User: What is the target?

Expert: It is HisH from Cyanidium caldarium, a subunit of imidazole glycerol phosphate synthase. All structures and binding effects discussed here are inferred by computation, not observed.

User: Here is the target: MKNIGIINCGMGNLHSVSNAISNIGFNPVIINASKDLVSFACSALVLPGVGSFDLAIDRLEKKNLIEPVKLWIQEDRPFVGICLGLQLLFEGSDEGSKPGLKIFNGYVSQFKHSLVKKVPHMGWNKLYFNRFNTIDNLVPHYFHYDLQPWAYFVHSYYIEPKDCYTFNTTSLTFYGKQKIVSSISYNNILATQFHPEKSGLFGLFILKRFLSSY

Here is the starting nanobody: EVQLVESGGGLVQAGGSLRLFCAASGFTFSSHFMAWLRQAPGKRREWVAMINTGGETDYADSVKDRFTISRDNAKNTVSLQMNSLKPEDTAIYFCAAEIWFTGSYFYTDYWGQGTQVTVSS

A model of the two together, with the target as the first chain:
């Protein structure tokens, strides 16, 4: 049974992510320090989170996890970012003043009330996929059932990439008049603005398909 | 400004062939996957073929094995070779940049004004 490291940035409910990882046949382990990555011999790393961009960065710094996470990604080891964990991969956020992990070019922007009626974007919403850069072959299976894939969102900020050819946009979502990049991939990175751990069978299949490929 | 200009449409007998072309400008063509859509009179616009940046292709079941999409990144063009044409292929054909699916619905960022293809029996 492979160990999947779940980074504890001190924010959000790690139980939901841990339960999802267990349900799909992997062993979730909580990462509080870089030594935990070695001790548990993790095969993949998950960066979850909700809430404040700056607070998450501060807590990763205090745990000395900034550089180990960057190194993990630089070594092209399997990585999943969820919600805030997607946003932290970028240069920074309108939410705060601290730099992100700067894995990708672009910024995290606040929703504009001229384009959406309610902030945060909270609840179930549709995902749009292209047929090439889907998260896995499992999404085409859902298409054959003529089902619209839905996922659970809860966020007040969204990514604005500066350079889309540095990663693949794997899904889009529309909230009011705002087009949102709802998932991306690059090498062995999968990152979603939605919460696959809270998105039912679809969310579990995405995680299982990605984590089983390594 | 993004522009997609289709050409090559016309009248053709059933069983015949036709090749459509799309000239693209106003964006970094090599970084976008491209598609052909069509719309018959009184019907919804439907997806026909798509090609990614690396040249991989996919097709709607109704045209699979009869149509071939290709791209030329040096010339910023996309083409659609249509063989074994049937009267039900009669439609306005549109070139599109980026296509995204949710169930049977799709979204595109940009699409052209289209070129008419008419297949007579």
């Amino acid at each position: 049974m492979k160990n999947i490291g779940i980074i504890n940035c001190g924010m959000g409910n790690l139980h939901s992510v841990s339960n999802a990882i267990s349900n799909i046949g992997f062993n979730p382990v909580i990462i509080n320090a870089s030594k935990d990555l070695v001790s548990f011999a993790c095969s993949a790393l998950v960066l979850p989170g909700v809430g404040s961009f700056d607070l998450a960065i501060d807590r990763l710094e205090k745990k000395n996890l900034i550089e180990p996470v960057k190194l993990w990604i630089q070594e092209d080891r399997p990585f999943v970012g969820i919600c805030l964990g997607l946003q932290l991969l970028f240069e920074g956020s309108d939410e705060g003043s601290k730099p992100g992990l700067k894995i990708f070019n672009g910024y995290v922007s606040q929703f504009k009330h001229s384009l959406v009626k309610k902030v945060p974007h909270m609840g179930w919403n549709k995902l749009y996929f292209n047929r090439f850069n889907t998260i896995d072959n499992l999404v085409p299976h859902y298409f054959h059932y003529d089902l619209q894939p839905w996922a659970y969102f809860v966020h007040s900020y969204y990514i604005e990439p500066k350079d889309c050819y540095t990663f693949n946009t794997t899904s889009l979502t529309f909230y009011g008049k705002q087009k949102i990049v709802s998932s991306i991939s690059y090498n062995n990175i999968l990152a979603t603005q939605f919460h696959p751990e809270k998105s039912g069978l679809f969310g579990l299949f995405i995680l299982k398909r990605f984590l089983s490929s390594y | 400004e993004v522009q997609l200009v289709e050409s090559g449409g016309g009248l053709v007998q059933a069983g015949g062939s036709l090749r459509l072309f799309c000239a693209a400008s106003g964006f970094t063509f090599s970084s976008h996957f491209m598609a052909w859509l069509r719309q018959a009179p009184g019907k919804r616009r439907e997806w026909v073929a798509m090609i990614n940046t690396g040249g991989e292709t996919d097709y709607a079941d109704s045209v699979k094995d009869r149509f071939t999409i290709s791209r030329d990144n040096a010339k910023n063009t996309v083409s659609l070779q249509m063989n074994s044409l049937k009267p039900e292929d009669t439609a306005i054909y549109f070139c599109a940049a980026e296509i995204w699916f949710t169930g049977s619905y799709f979204y595109t960022d940009y699409w052209g004004q289209g070129t008419q293809v008419t297949v007579s029996s």

Where do they meet?

Expert: Mainly along target strands and a neighbouring loop. Numbering is sequential along each chain, not an antibody scheme. In the binder's CDR3, W100 lies across target residues 128–130 and 169–172, while F101 forms a backbone hydrogen bond with target F129. CDR2 covers target R131 and F132.

User: In the first trial, does the binder's I99V variant hold the target more tightly?

Expert: Seemingly not; its predicted grip stays similar. This CDR3 isoleucine grazes target F129 and N130, and the smaller valine grazes only N130, so apparently little is at stake. The starting design remains the running best.

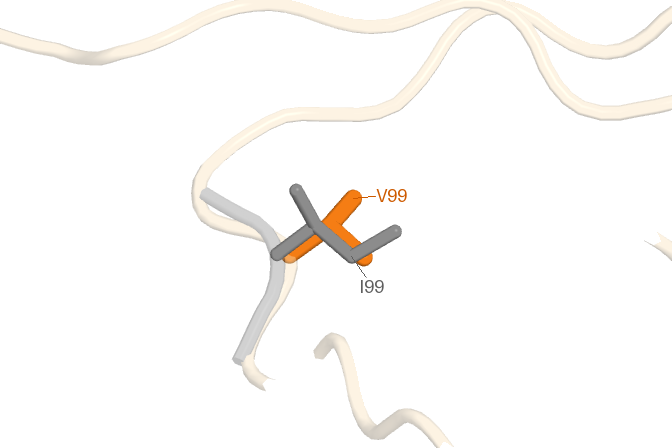
I99V, with the old side chain gray and the new one orange; target residues, blue in close-ups, are too distant to appear here. The close-ups each come from a single predicted structure, whose polar contacts are dashed; some don't hold up in repeat predictions, and the text doesn't count them.

User: What would you expect from I99V with S104N?

Expert: Expect slightly weaker binding, so neither is kept. V99 stays marginal, and CDR3 position 104 trades a glancing contact with target D146 for one with Y145. These contacts do not explain the dip.

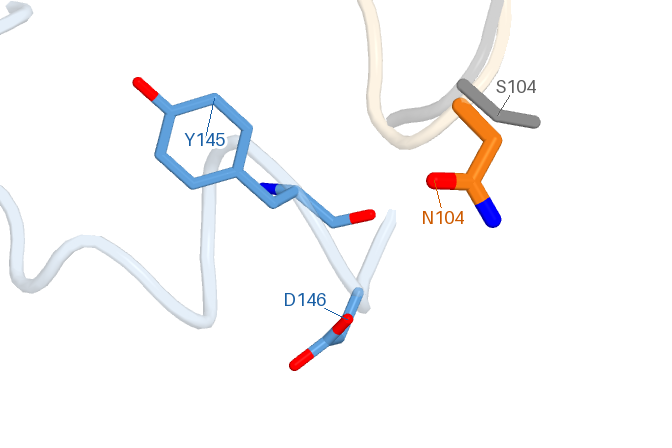
S104N beside target Y145 and D146.

User: How do I99V and S104K affect the bound state?

Expert: It is predicted to be essentially unaltered, and the starting design stays. Lysine could pair with acidic target D146, but here only brushes it, as serine does.

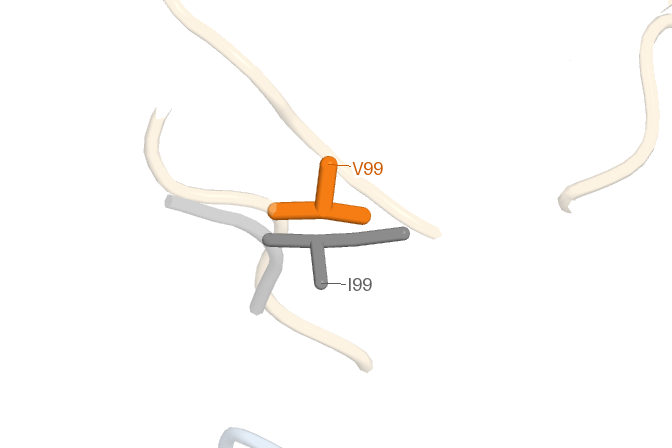
I99V, with no target residue near enough to draw.

User: Does combining E56Y, I99V and Y105E tighten the hold?

Expert: Seemingly not; the modelled grip is similar, and the set is dropped. In CDR3, Y105 skims target Q148, whereas E105 hydrogen-bonds to it and forms a salt bridge with target K126. Binder S31 also settles against target Y165. However, CDR2 position 56 loses most of its contact with target F132, possibly cancelling those gains.

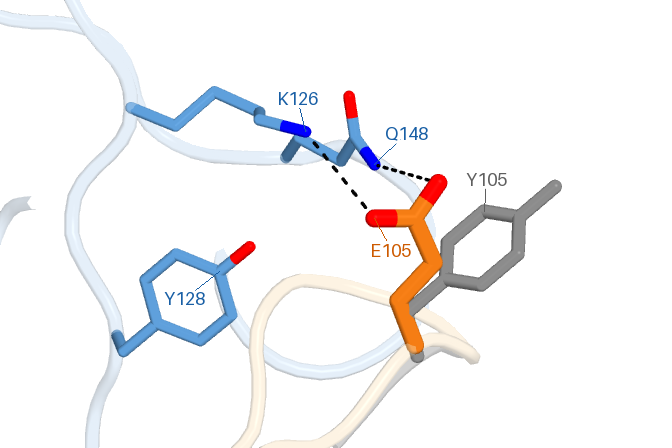
Y105E with target K126, Y128 and Q148.

User: What should I expect from just I99V and Y105E?

Expert: Expect stronger binding, probably; this becomes the running best. E105 again pairs with target K126, binder S31 meets target Y165, and binder G103 gains a backbone hydrogen bond with target L147. Since I99V alone is neutral, the acid facing a lysine is the likelier cause. Comparison with the previous trial marks E56Y as a liability.

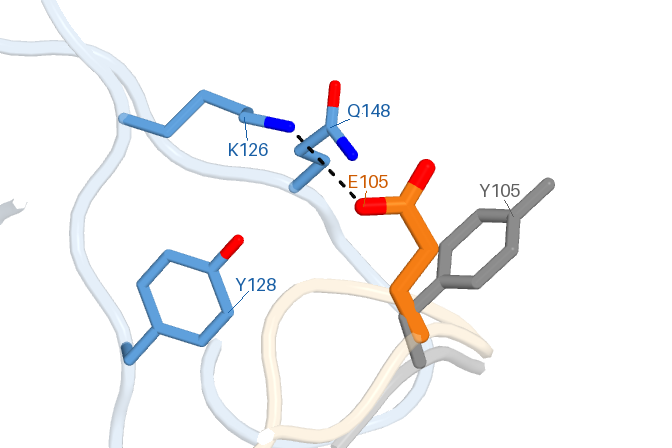
Y105E near target K126, Y128 and Q148.

User: What is the impact of adding E56Y and E98Q?

Expert: The bound state is predicted to be destabilised, so both are discarded. Tyrosine again makes poorer contact with target F132 than glutamate, despite being aromatic. CDR3 position 98 has no lasting target contact either way. Binder Y107 gains contact with target L172, but the G103 backbone bond disappears.

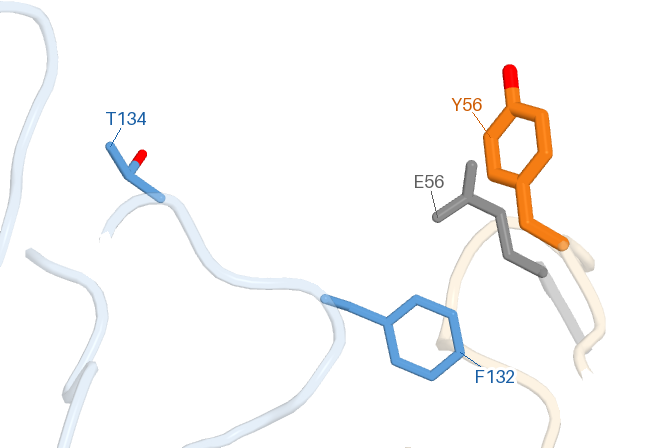
E56Y with target F132 and T134.

User: Does the S31D and E56Y variant hold on more tightly?

Expert: Seemingly not; its computed grip loosens, and the running best stands. CDR1 position 31 rests against target Y165 as either residue, while Y56 again loses close contact with target F132, making it the likelier culprit.

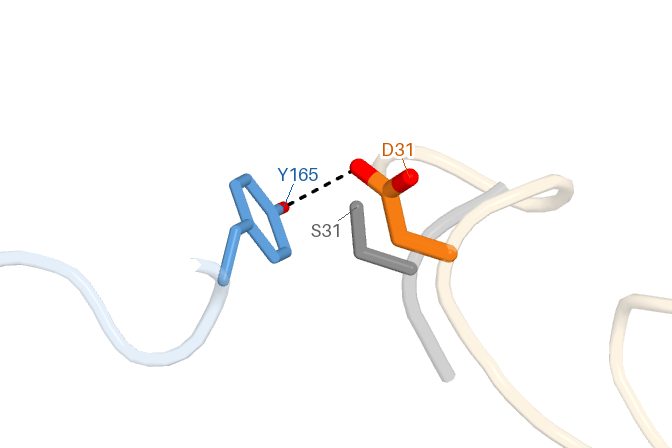
S31D beside target Y165.

User: What would you expect from S31D, A97T, S104D and E105D together?

Expert: Expect stronger binding, probably; all four enter the running best. The contacts do not explain it. D31 keeps its contact with target Y165, while CDR3 residues T97, D104 and D105 have no stable partner. Both the salt bridge to target K126 and the backbone bond to target L147 vanish, so neither seems indispensable. No single substitution can be credited.

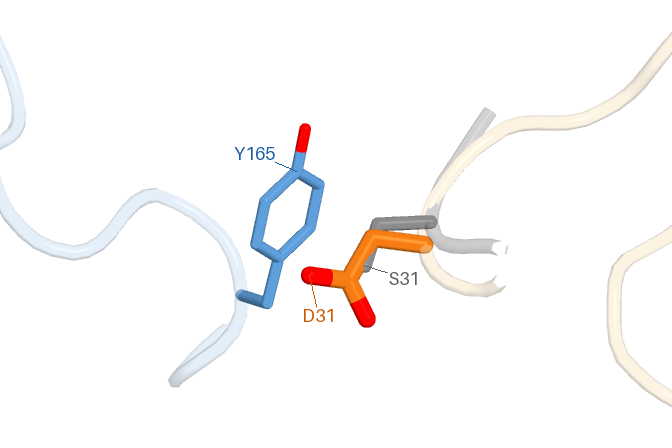
S31D with target Y165.

User: How would you characterise the impact of H32D, E56F, T57V and V99Y?

Expert: The modelled bound state is severely destabilised, and the set is rejected. Beforehand, binder H32 has no steady contact, E56 leans on target F132, and T57 and V99 are peripheral. Afterwards, the binder cannot be placed reliably. Tyrosine might crowd position 99, but the cause is unresolved.

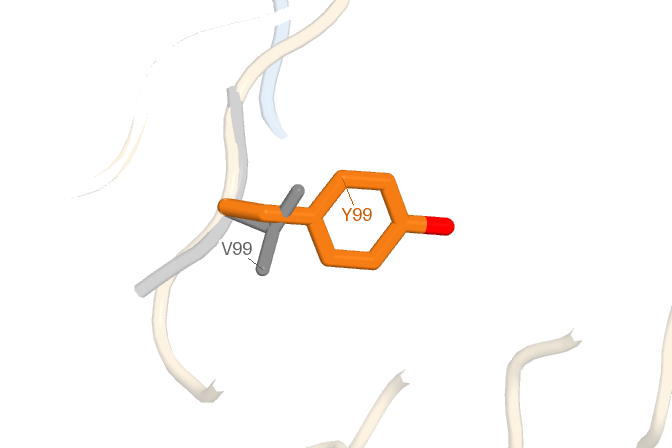
V99Y, with no target residue close enough to show.

User: Does D104K alone tighten the grip?

Expert: Seemingly not; predicted binding stays similar, so D104 remains. Unlike aspartate, lysine lies against target D146, and binder G103 regains its bond to target L147. Binder Y107 loses contact with target K179, perhaps offsetting this.

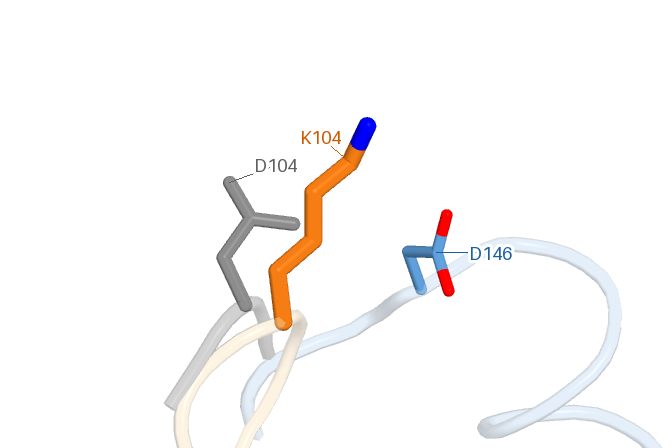
D104K beside target D146.

User: What would you expect if D58W, W100Q, T102K and D109Q were applied?

Expert: Expect far weaker binding; none is retained. In the running best, D58 and D109 form salt bridges with target R131 and K179 respectively, W100 spans the strands, and T102 hydrogen-bonds to the backbone of target L127. The variant has no trustworthy docked arrangement. Losing both charges and the broad aromatic ring plausibly removes key anchors, though their individual costs are unknown.

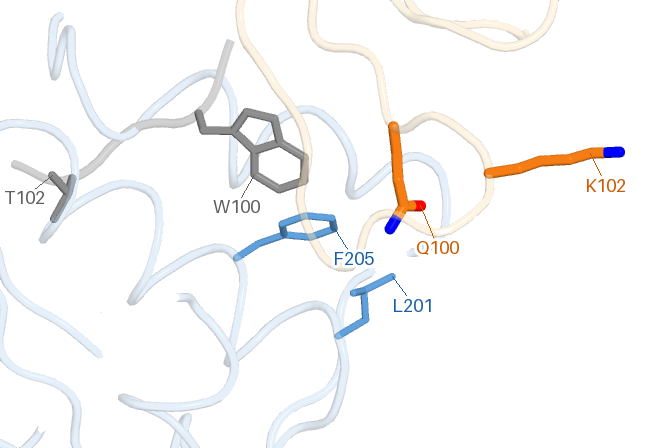
W100Q and T102K, with the old binder overlaid on the new pose and target L201 and F205 drawn.

User: How do D65G, D104K, D105E and D109E affect the bound state?

Expert: It is predicted to be slightly stabilised, giving a new running best. E105 restores the salt bridge with target K126, probably because glutamate reaches farther than aspartate. K104 meets target D146, the G103 backbone bond returns, and E109 preserves the bridge to target K179. Framework position 65 makes no steady contact before or after. The credit belongs to the group.

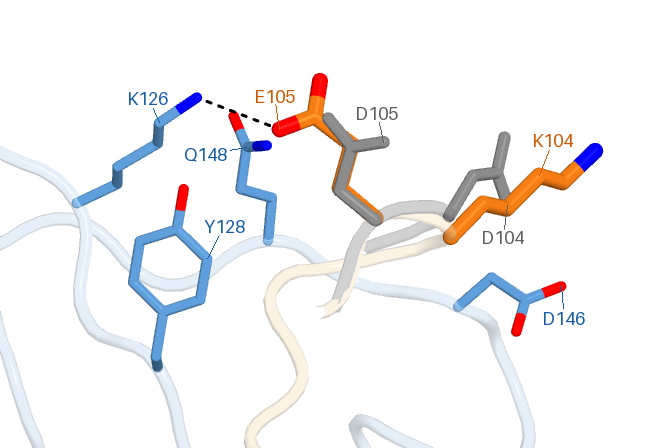
D105E and D104K with target K126, Y128, D146 and Q148.

User: Does the F101L and Y107L variant hold more tightly?

Expert: Seemingly not; its predicted grip loosens drastically, so both aromatics stay. F101 sits against target R131 and F143, and Y107 against target Y128, L172 and F174. With leucines, no dependable binding geometry emerges. Hydrophobicity alone appears insufficient, and at least one ring probably matters.

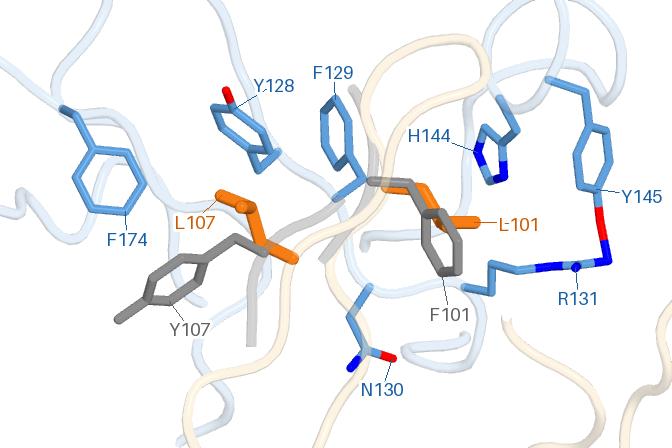
F101L and Y107L amid target residues including Y128, F129, R131 and F174.

User: What should I expect from M50L with E109D?

Expert: Expect slightly weaker binding, so neither is adopted. CDR2 position 50 still contacts target R131 and F132, and binder position 109 still pairs with target K179. Flexible methionine or longer glutamate may fit better, but the unchanged partners leave that open.

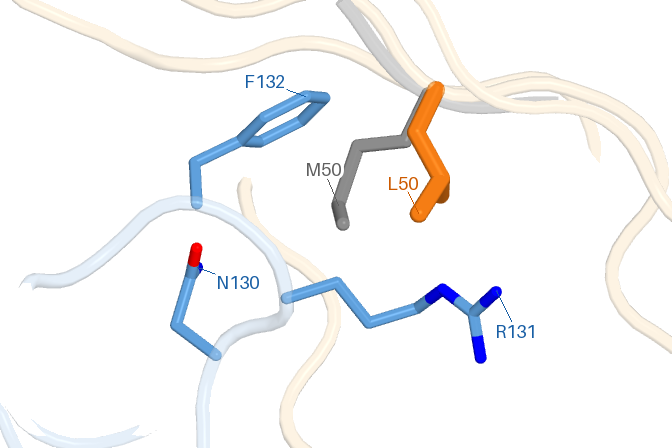
M50L with target N130, R131 and F132.

User: Which design is best overall?

Expert: The one from the twelfth trial: EVQLVESGGGLVQAGGSLRLFCAASGFTFSDHFMAWLRQAPGKRREWVAMINTGGETDYADSVKGRFTISRDNAKNTVSLQMNSLKPEDTAIYFCATEVWFTGKEFYTEYWGQGTQVTVSS

It carries S31D, D65G, A97T, I99V, S104K, Y105E and D109E. It is predicted to bind far better than the start, with moderate confidence in the modelled interface.

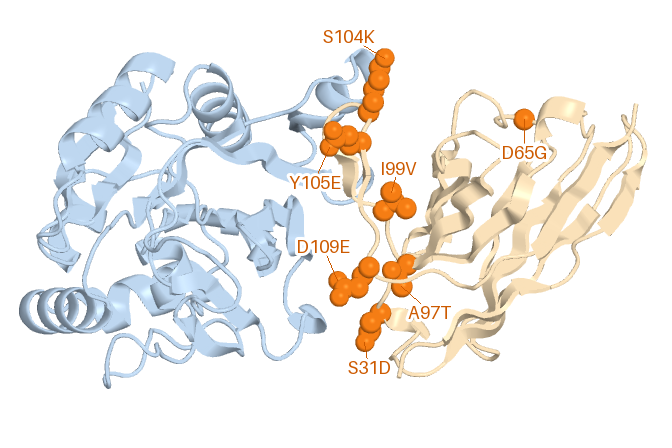
The final complex, with the target pale blue, the binder pale orange and side chains that differ from the start as orange spheres.

User: What does this target want from a binder?

Expert: The predictions favor an aromatic CDR3 core of W100, F101 and Y107, with hydrogen bonds from binder residues 101–103 to the target backbone. Around it, they favor acids facing basic target residues: binder D58 opposite R131, E109 opposite K179 and, helpful but dispensable, E105 opposite K126. Binder F33, M50, N52 and E56 surround target F132, while T28 and D31 meet target Y165.

Binder position 99 accepts isoleucine or valine, and 104 tolerates either charge. The predictions argue against tyrosine at 56, replacing F101 and Y107 together with leucine, and stripping out W100 along with the surrounding polar anchors.